The chemical problem at this site is to cover exposed leucine and isoleucine side chains while accommodating the charged and polar groups around them. Burying hydrocarbon is favorable, but a charge stripped of water needs a partner. The target is a GRAS family transcription factor from Trifolium, possibly a single domain, and the binder is a helical miniprotein of 89 residues.

Target sequence: MELKQGSLSVAEYAAKFKELCSFTPHYNTVEAEVDKCVKFDSGLRPDIKQLISLSEIRNFATMVNKSKICDEDGKAKSSHYNMINDQRSSS

Starting binder: SEAEAIYDAAQRLVDIIYAARDASPEERRAVRERYRASFRRYADRAVAYFRRNGPRDPYYLRRVLKRAIVFLSDGGEPVEPYKALLRRL

The predicted pose of the binder on its target:
Amino acid sequence: MELKQGSLSVAEYAAKFKELCSFTPHYNTVEAEVDKCVKFDSGLRPDIKQLISLSEIRNFATMVNKSKICDEDGKAKSSHYNMINDQRSSS
Amino acid sequence: SEAEAIYDAAQRLVDIIYAARDASPEERRAVRERYRASFRRYADRAVAYFRRNGPRDPYYLRRVLKRAIVFLSDGGEPVEPYKALLRRL
Repeated sequence: MELKQGSLSVAEYAAKFKELCSFTPHYNTVEAEVDKCVKFDSGLRPDIKQLISLSEIRNFATMVNKSKICDEDGKAKSSHYNMINDQRSSS
Repeated sequence: SEAEAIYDAAQRLVDIIYAARDASPEERRAVRERYRASFRRYADRAVAYFRRNGPRDPYYLRRVLKRAIVFLSDGGEPVEPYKALLRRL
């Protein structure tokens, strides 16, 4: 289980993670919920991982939901800073 | 801007909590609890800012509200006002 989010959205990453879990009987048990959370967190982008640390999450569904909340659009962030720079610039 | 200042203050608390990530579960809970009221105050200031100014600076307000939902929902505190506002941004 070496799945990393990388350039995937949290939704895409979670879908692939769930698919891989379906092939691993251990992850179908109640005892695996915390382990799934740990494994999912280990593959999250660092910026999302930082925000997830605000919460003590022991349920995989909650982990996915909160990670989706934290998924900040990198394009929106870049557009925001470019817009600020453009307004400050006067050639 | 006031929105950016609120975001910066909230993000400082995120950094403090994240810095404790390798501590014991009990210590991490204590750090989270220590700053929960302050975080709620910053989230409420973001709501107040929106009520005065409308959806100006949605970039910072969205980020403060998302962090508040993630953090404050653990304590059983209602986060619906933050969710409702986020839907409007």

Nothing here is measured in an experiment: all structures and outcomes are computational, predicted by a model. Each candidate mutates the template, meaning the best binder so far, and is compared with it.

## Candidate 1

What does Ile17Trp + Arg32Lys do?

Result: A much weaker binder is expected, and the model finds no reliable placement. In the template, Ile17 (helix 1) and Arg32 (helix 2) both lie against target Leu54, and Arg32 hydrogen-bonds to the backbone of target Ser53 and Leu54. Tryptophan may crowd this spot, while lysine offers fewer hydrogen bonds.

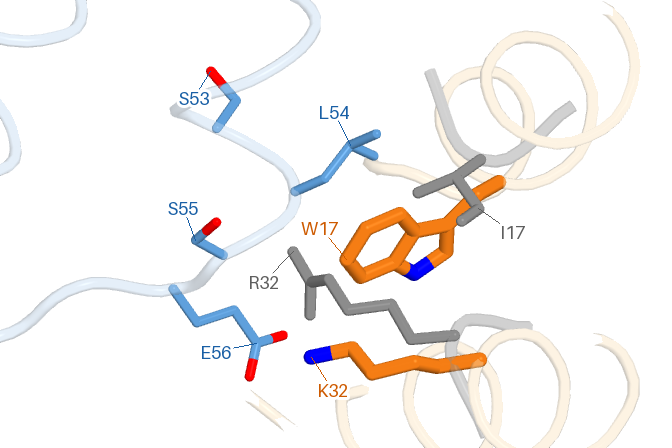
Ile17Trp and Arg32Lys beside target Ser53 to Glu56, with old side chains gray, new ones orange and target residues blue. Each close-up shows one of several predicted models, with close polar atoms joined by dashes; the text follows the consensus of the predictions, so the two can differ.

## Candidate 2

How does Arg32Glu + Lys66Pro fare?

Result: The pair is predicted to be strongly deleterious, leaving the binding mode uncertain. Glutamate would put a negative charge near target Glu56. Proline replaces a lysine resting on target Ile69 and may distort helix 3.

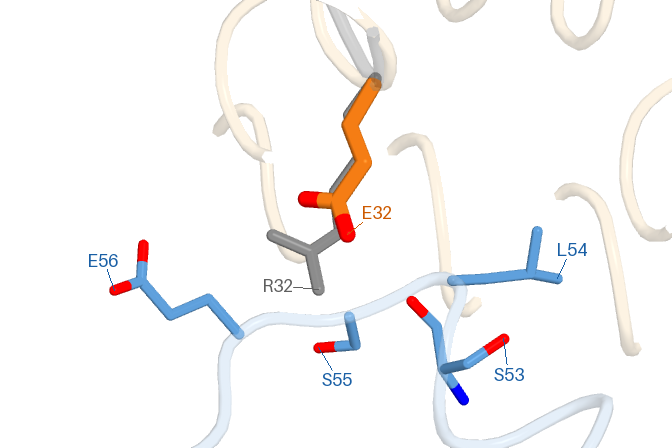
Arg32Glu, overlaid on the template's pose, near target Ser53 to Glu56.

## Candidate 3

What follows from Val14Ser + Arg63Gln + Phe71Tyr?

Result: This is expected to be a weaker binder. Val14 packs against target Gln50 and Leu54, whereas serine only grazes Leu54. Gln63 trades a salt bridge to target Glu72 for a hydrogen bond to target Asp73, and Tyr71 stays on Leu54. Lost packing and charge pairing could both contribute.

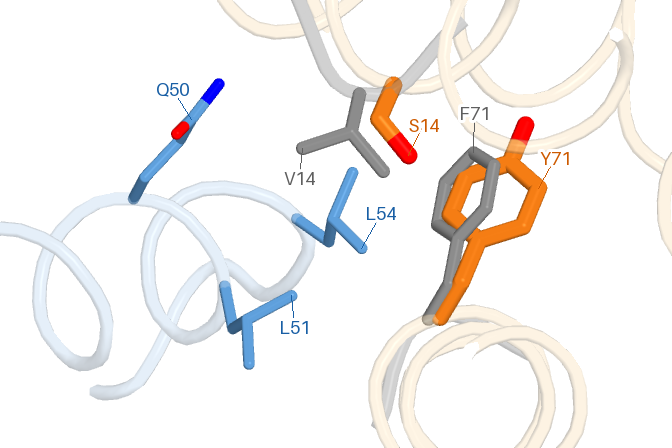
Val14Ser and Phe71Tyr with target Gln50, Leu51 and Leu54.

## Candidate 4

What is the effect of Arg29Met + Arg32Lys?

Result: The change is predicted to be deleterious. Neutral Met29 gives up the salt bridge to target Glu56, although binder Arg28 and Lys32 now pair with that acid. Lys32 keeps the backbone hydrogen bond to target Leu54 but not to Ser53, so charge alone may not replace arginine's reach.

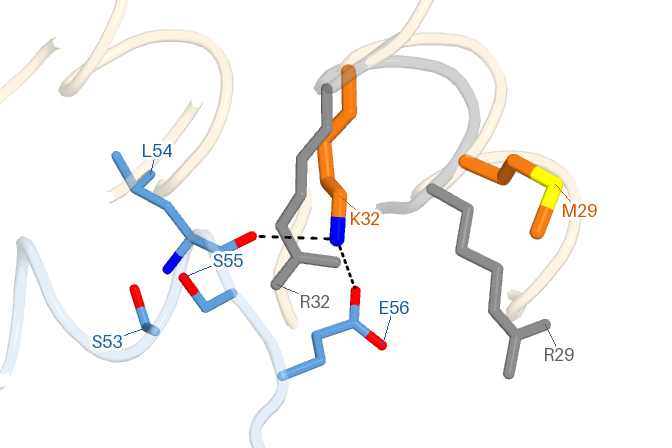
Arg29Met and Arg32Lys near target Ser53 to Glu56.

## Candidate 5

How does Ile17Val + Phe71Ile compare?

Result: A far weaker binder is expected. Both positions still touch target Leu54, but smaller side chains may cover it less snugly. Binder Arg32 also loses its hydrogen bond to target Ser53, and binder Arg28 replaces Arg29 at target Glu56.

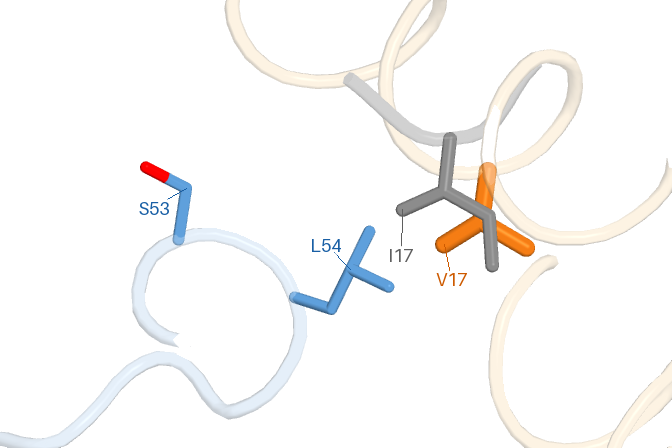
Ile17Val beside target Ser53 and Leu54.

## Candidate 6

What happens with Tyr59Ser + Arg63His?

Result: These helix 3 mutations are predicted to be highly deleterious, with no dependable docking. Serine cannot match tyrosine's spread over target Lys77 and His80. Histidine, short and mostly neutral, is probably a poor substitute in the salt bridge to target Glu72.

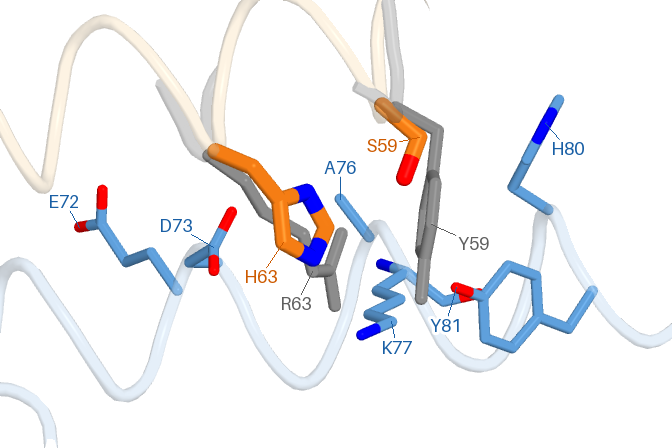
Tyr59Ser and Arg63His with target Glu72, Asp73, Lys77 and His80.

## Candidate 7

What about Val14Ile + Tyr59His?

Result: The candidate is expected to be a much weaker binder, and its position on the target is unresolved. Isoleucine adds bulk where valine meets target Gln50 and Leu54; histidine offers target Lys77 and His80 a smaller, more polar ring. Either could be responsible.

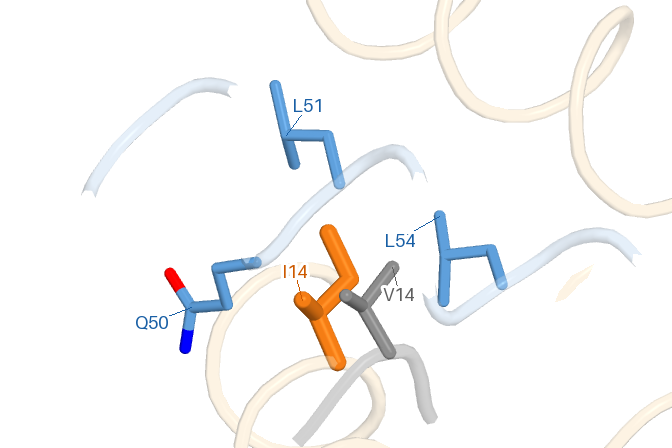
Val14Ile near target Gln50, Leu51 and Leu54.

## Candidate 8

What does Arg63His + Asp74Glu bring?

Result: A strongly deleterious effect is predicted, without a trustworthy complex. The template's Asp74 hydrogen-bonds to target Ser55 and the Glu56 backbone, and forms a salt bridge with target Lys66. Glutamate's extra carbon may misalign this network, though His63, replacing the arginine paired with target Glu72, could also explain the loss.

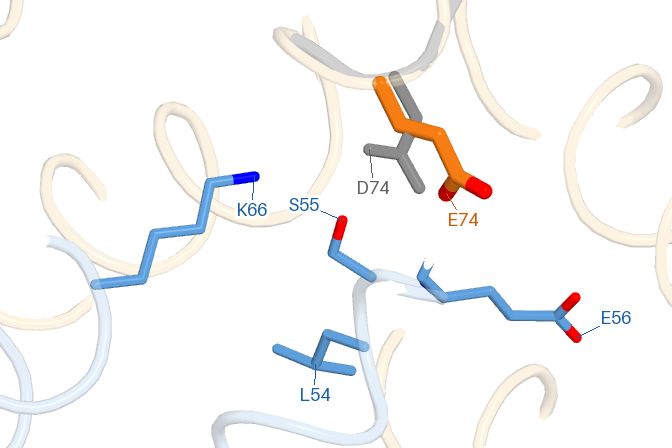
Asp74Glu with target Ser55, Glu56 and Lys66.

## Candidate 9

How does Arg67Phe + Asp74Tyr perform?

Result: This is expected to be a far weaker binder, with no settled orientation. Arg67 both lies across target Leu51 and Leu54 and pairs with target Glu72; phenylalanine could supply only the packing. Tyrosine removes the charge facing target Lys66.

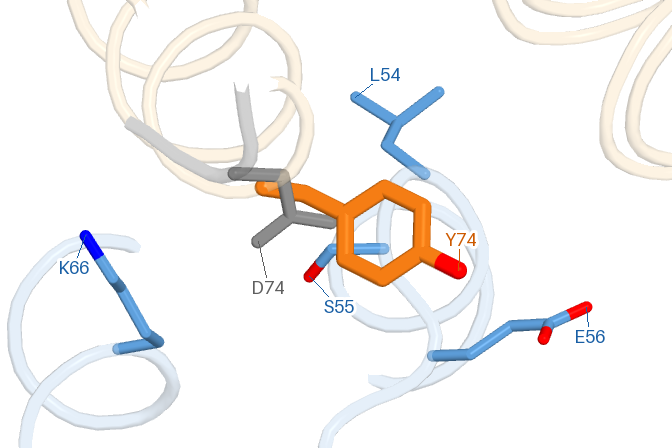
Asp74Tyr near target Ser55, Glu56 and Lys66.

## Candidate 10

What comes of Val14Ser + Ile17Val?

Result: The pair is predicted to be deleterious. Both residues still touch target Leu54, but position 14 leaves target Gln50 and the binder shifts, plausibly to accommodate smaller side chains. The loss is milder than in candidate 5, which shares Ile17Val, hinting that Phe71Ile is costly there.

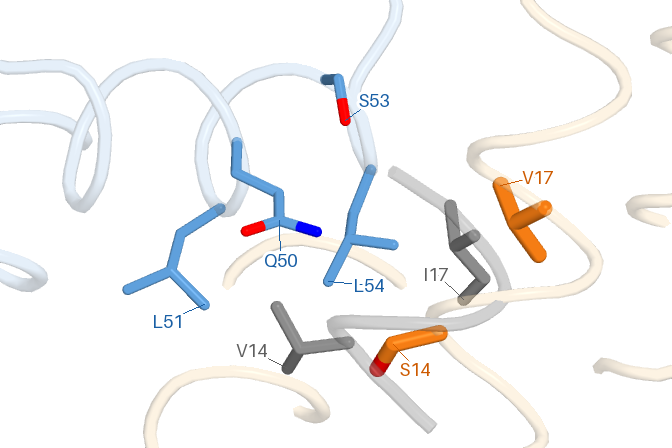
Val14Ser and Ile17Val with target Gln50, Leu51, Ser53 and Leu54.

## Candidate 11

Where does Tyr59Glu + Asp74Ser lead?

Result: A much weaker binder is expected. Glu59 makes no lasting contact, despite the positive target Lys77 that tyrosine rests on. Ser74 still touches target Ser55 but loses aspartate's hydrogen bonds and salt bridge. The binder shifts, perhaps because both ends of this helix 3 stretch loosen.

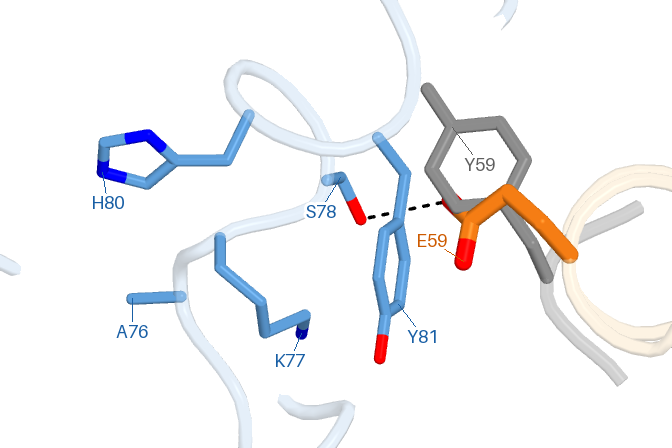
Tyr59Glu near target Ala76, Lys77 and His80.

## Candidate 12

What does Tyr18Asp + Arg29Lys + Ser73Gln do?

Result: The trio is predicted to be severely deleterious, and no convincing arrangement emerges. Aspartate removes the ring covering target Gln50 and Ser53. Lys29 keeps a positive charge for target Glu56, while Gln73 lengthens a hydrogen-bond partner of target Lys66. Their individual effects cannot be separated.

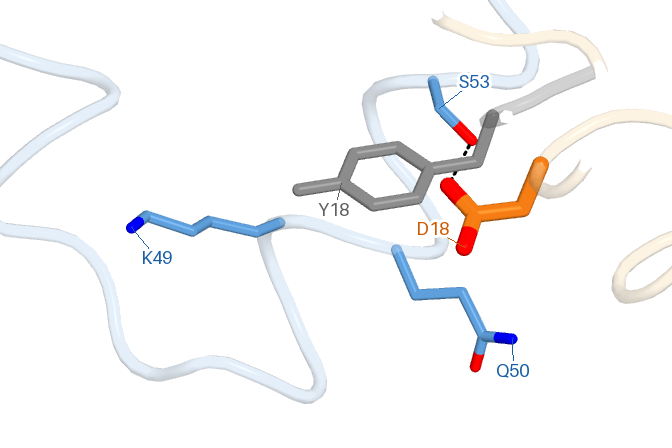
Tyr18Asp with target Lys49, Gln50 and Ser53.

## Candidate 13

How does Lys66Ile + Arg87Asp fare?

Result: This is expected to be a stronger binder, and it becomes the template. Where binder Lys66 touches only target Ile69, isoleucine also packs against Glu72 and Asp73. Binder Arg63 moves its salt bridge from Glu72 to Asp73, and Tyr59 gains target Ala76. Broader packing is a plausible cause, although position 87, in helix 4 without steady target contact, may contribute indirectly.

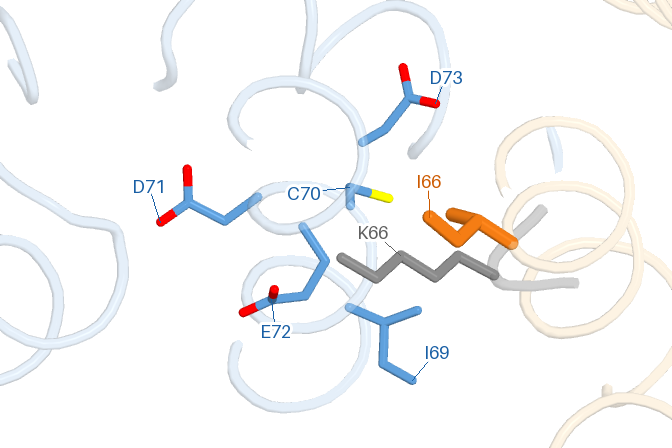
Lys66Ile beside target Ile69, Glu72 and Asp73.

## Candidate 14

What is the effect of Val14Ile + Ile66Arg?

Result: The combination is predicted to be strongly deleterious. Ile14 adds contact with target Leu51, and Arg66 retains isoleucine's partners while forming a salt bridge to target Asp73. Binder Gln11 loses a hydrogen bond to target Gln50, but the contacts hardly explain so large a drop. Val14Ile also appears in candidate 7, making crowding a possibility.

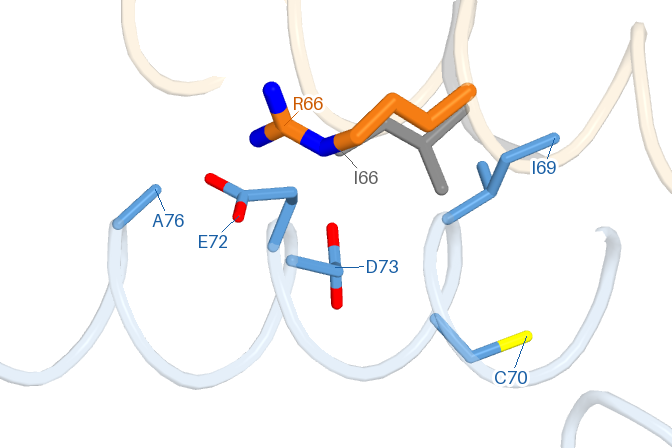
Ile66Arg with target Ile69, Glu72 and Asp73.

## Candidate 15

What follows from Asp15Arg + Pro55Arg + Phe71Met?

Result: The set is predicted to be beneficial and joins the template. Met71 keeps phenylalanine's contact with target Leu54, binder Phe39 now reaches that leucine, and Val14 gains target Leu51. Flexible methionine may let this cluster settle. Position 15 loses its hydrogen bond to target Gln50, and neither Arg15 nor the loop residue Arg55 steadily touches the target. No single mutation can be credited.

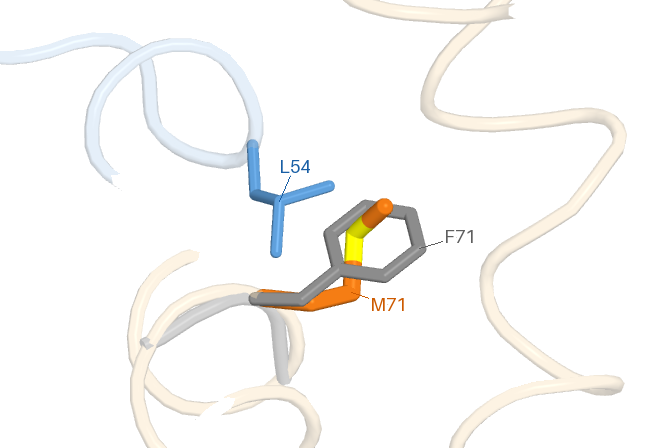
Phe71Met against target Leu54.

## Candidate 16

How does Ala5Arg + Arg63Gly + Val70Ile compare?

Result: A far weaker binder is expected. Ile70 keeps the backbone hydrogen bond to target Lys66 and adds packing on target Leu54, Lys66, Ile69 and Cys70; position 5 stays clear of the interface. Gly63 loses the salt bridge to target Asp73 and the contact with Lys77, and may destabilize helix 3.

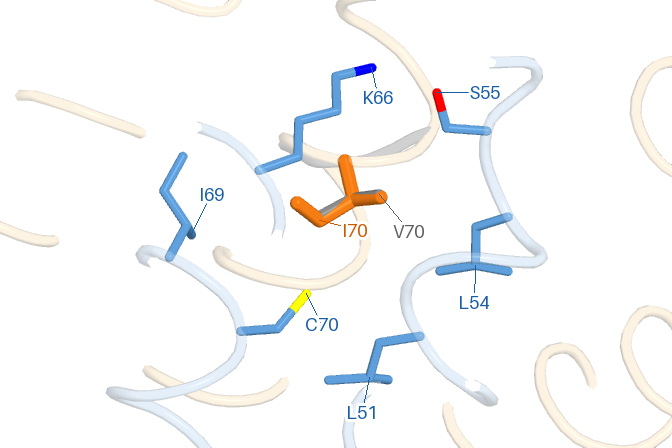
Val70Ile among target Leu54, Lys66, Ile69 and Cys70.

## Candidate 17

What happens with Phe39Trp + Arg63Phe + Val70Ile?

Result: The mutations are predicted to be highly deleterious, with no credible bound geometry. Phe63 cannot form arginine's salt bridge to target Asp73, while Trp39 and Ile70 may overfill the space around target Leu54.

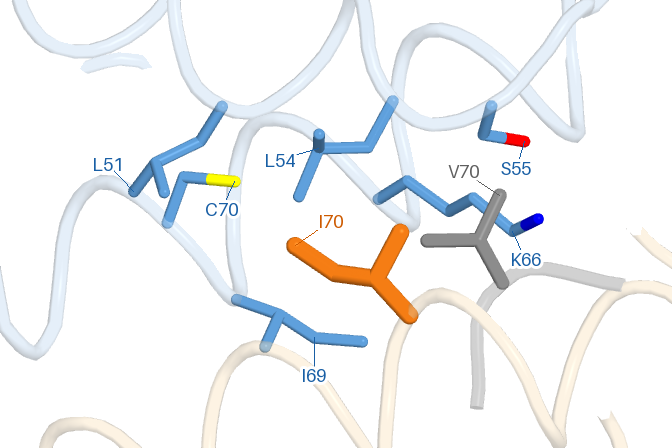
Val70Ile near target Leu51, Leu54, Lys66 and Ile69.

## What the predictions favor

The best design is candidate 15, carrying Asp15Arg + Pro55Arg + Lys66Ile + Phe71Met + Arg87Asp. It is expected to be a much stronger binder than the start, with a confidently modelled interface.

Final binder: SEAEAIYDAAQRLVRIIYAARDASPEERRAVRERYRASFRRYADRAVAYFRRNGRRDPYYLRRVLIRAIVMLSDGGEPVEPYKALLDRL

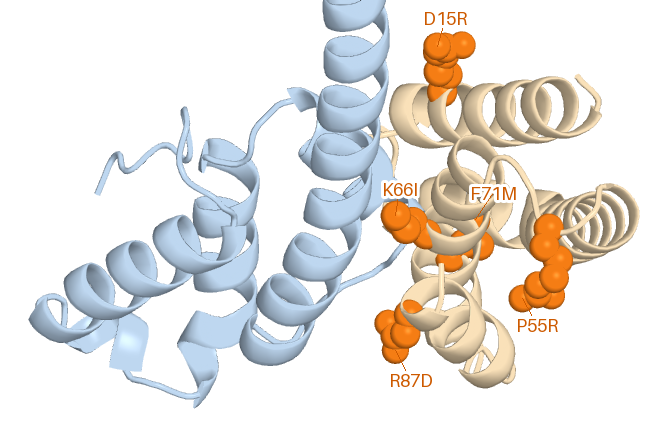
The final complex, with the target pale blue, the binder pale orange and mutated side chains as orange spheres.

The predictions favor a fitted hydrophobic cluster around target Leu54, made from binder Val14, Ile17, Phe39, Met71 and the stem of Arg67. Binder Ile66 covers target Ile69, and Tyr18 and Tyr59 provide broad rings against target Gln50 and His80, respectively.

Around this core, they favor arginines at binder positions 29 and 32 facing target Glu56, and at 63 and 67 facing target Asp73. Binder Ser73 and the short, acidic Asp74 engage target Lys66, with Asp74 also holding the target's Ser55–Glu56 loop.

Since mutations always come in groups, the cautions are inferences: avoid resizing positions 14 and 17, removing either interface tyrosine, neutralizing Arg63, replacing Arg32 or Asp74, or putting proline or glycine in helix 3. Extra contacts alone do not ensure stronger predicted binding.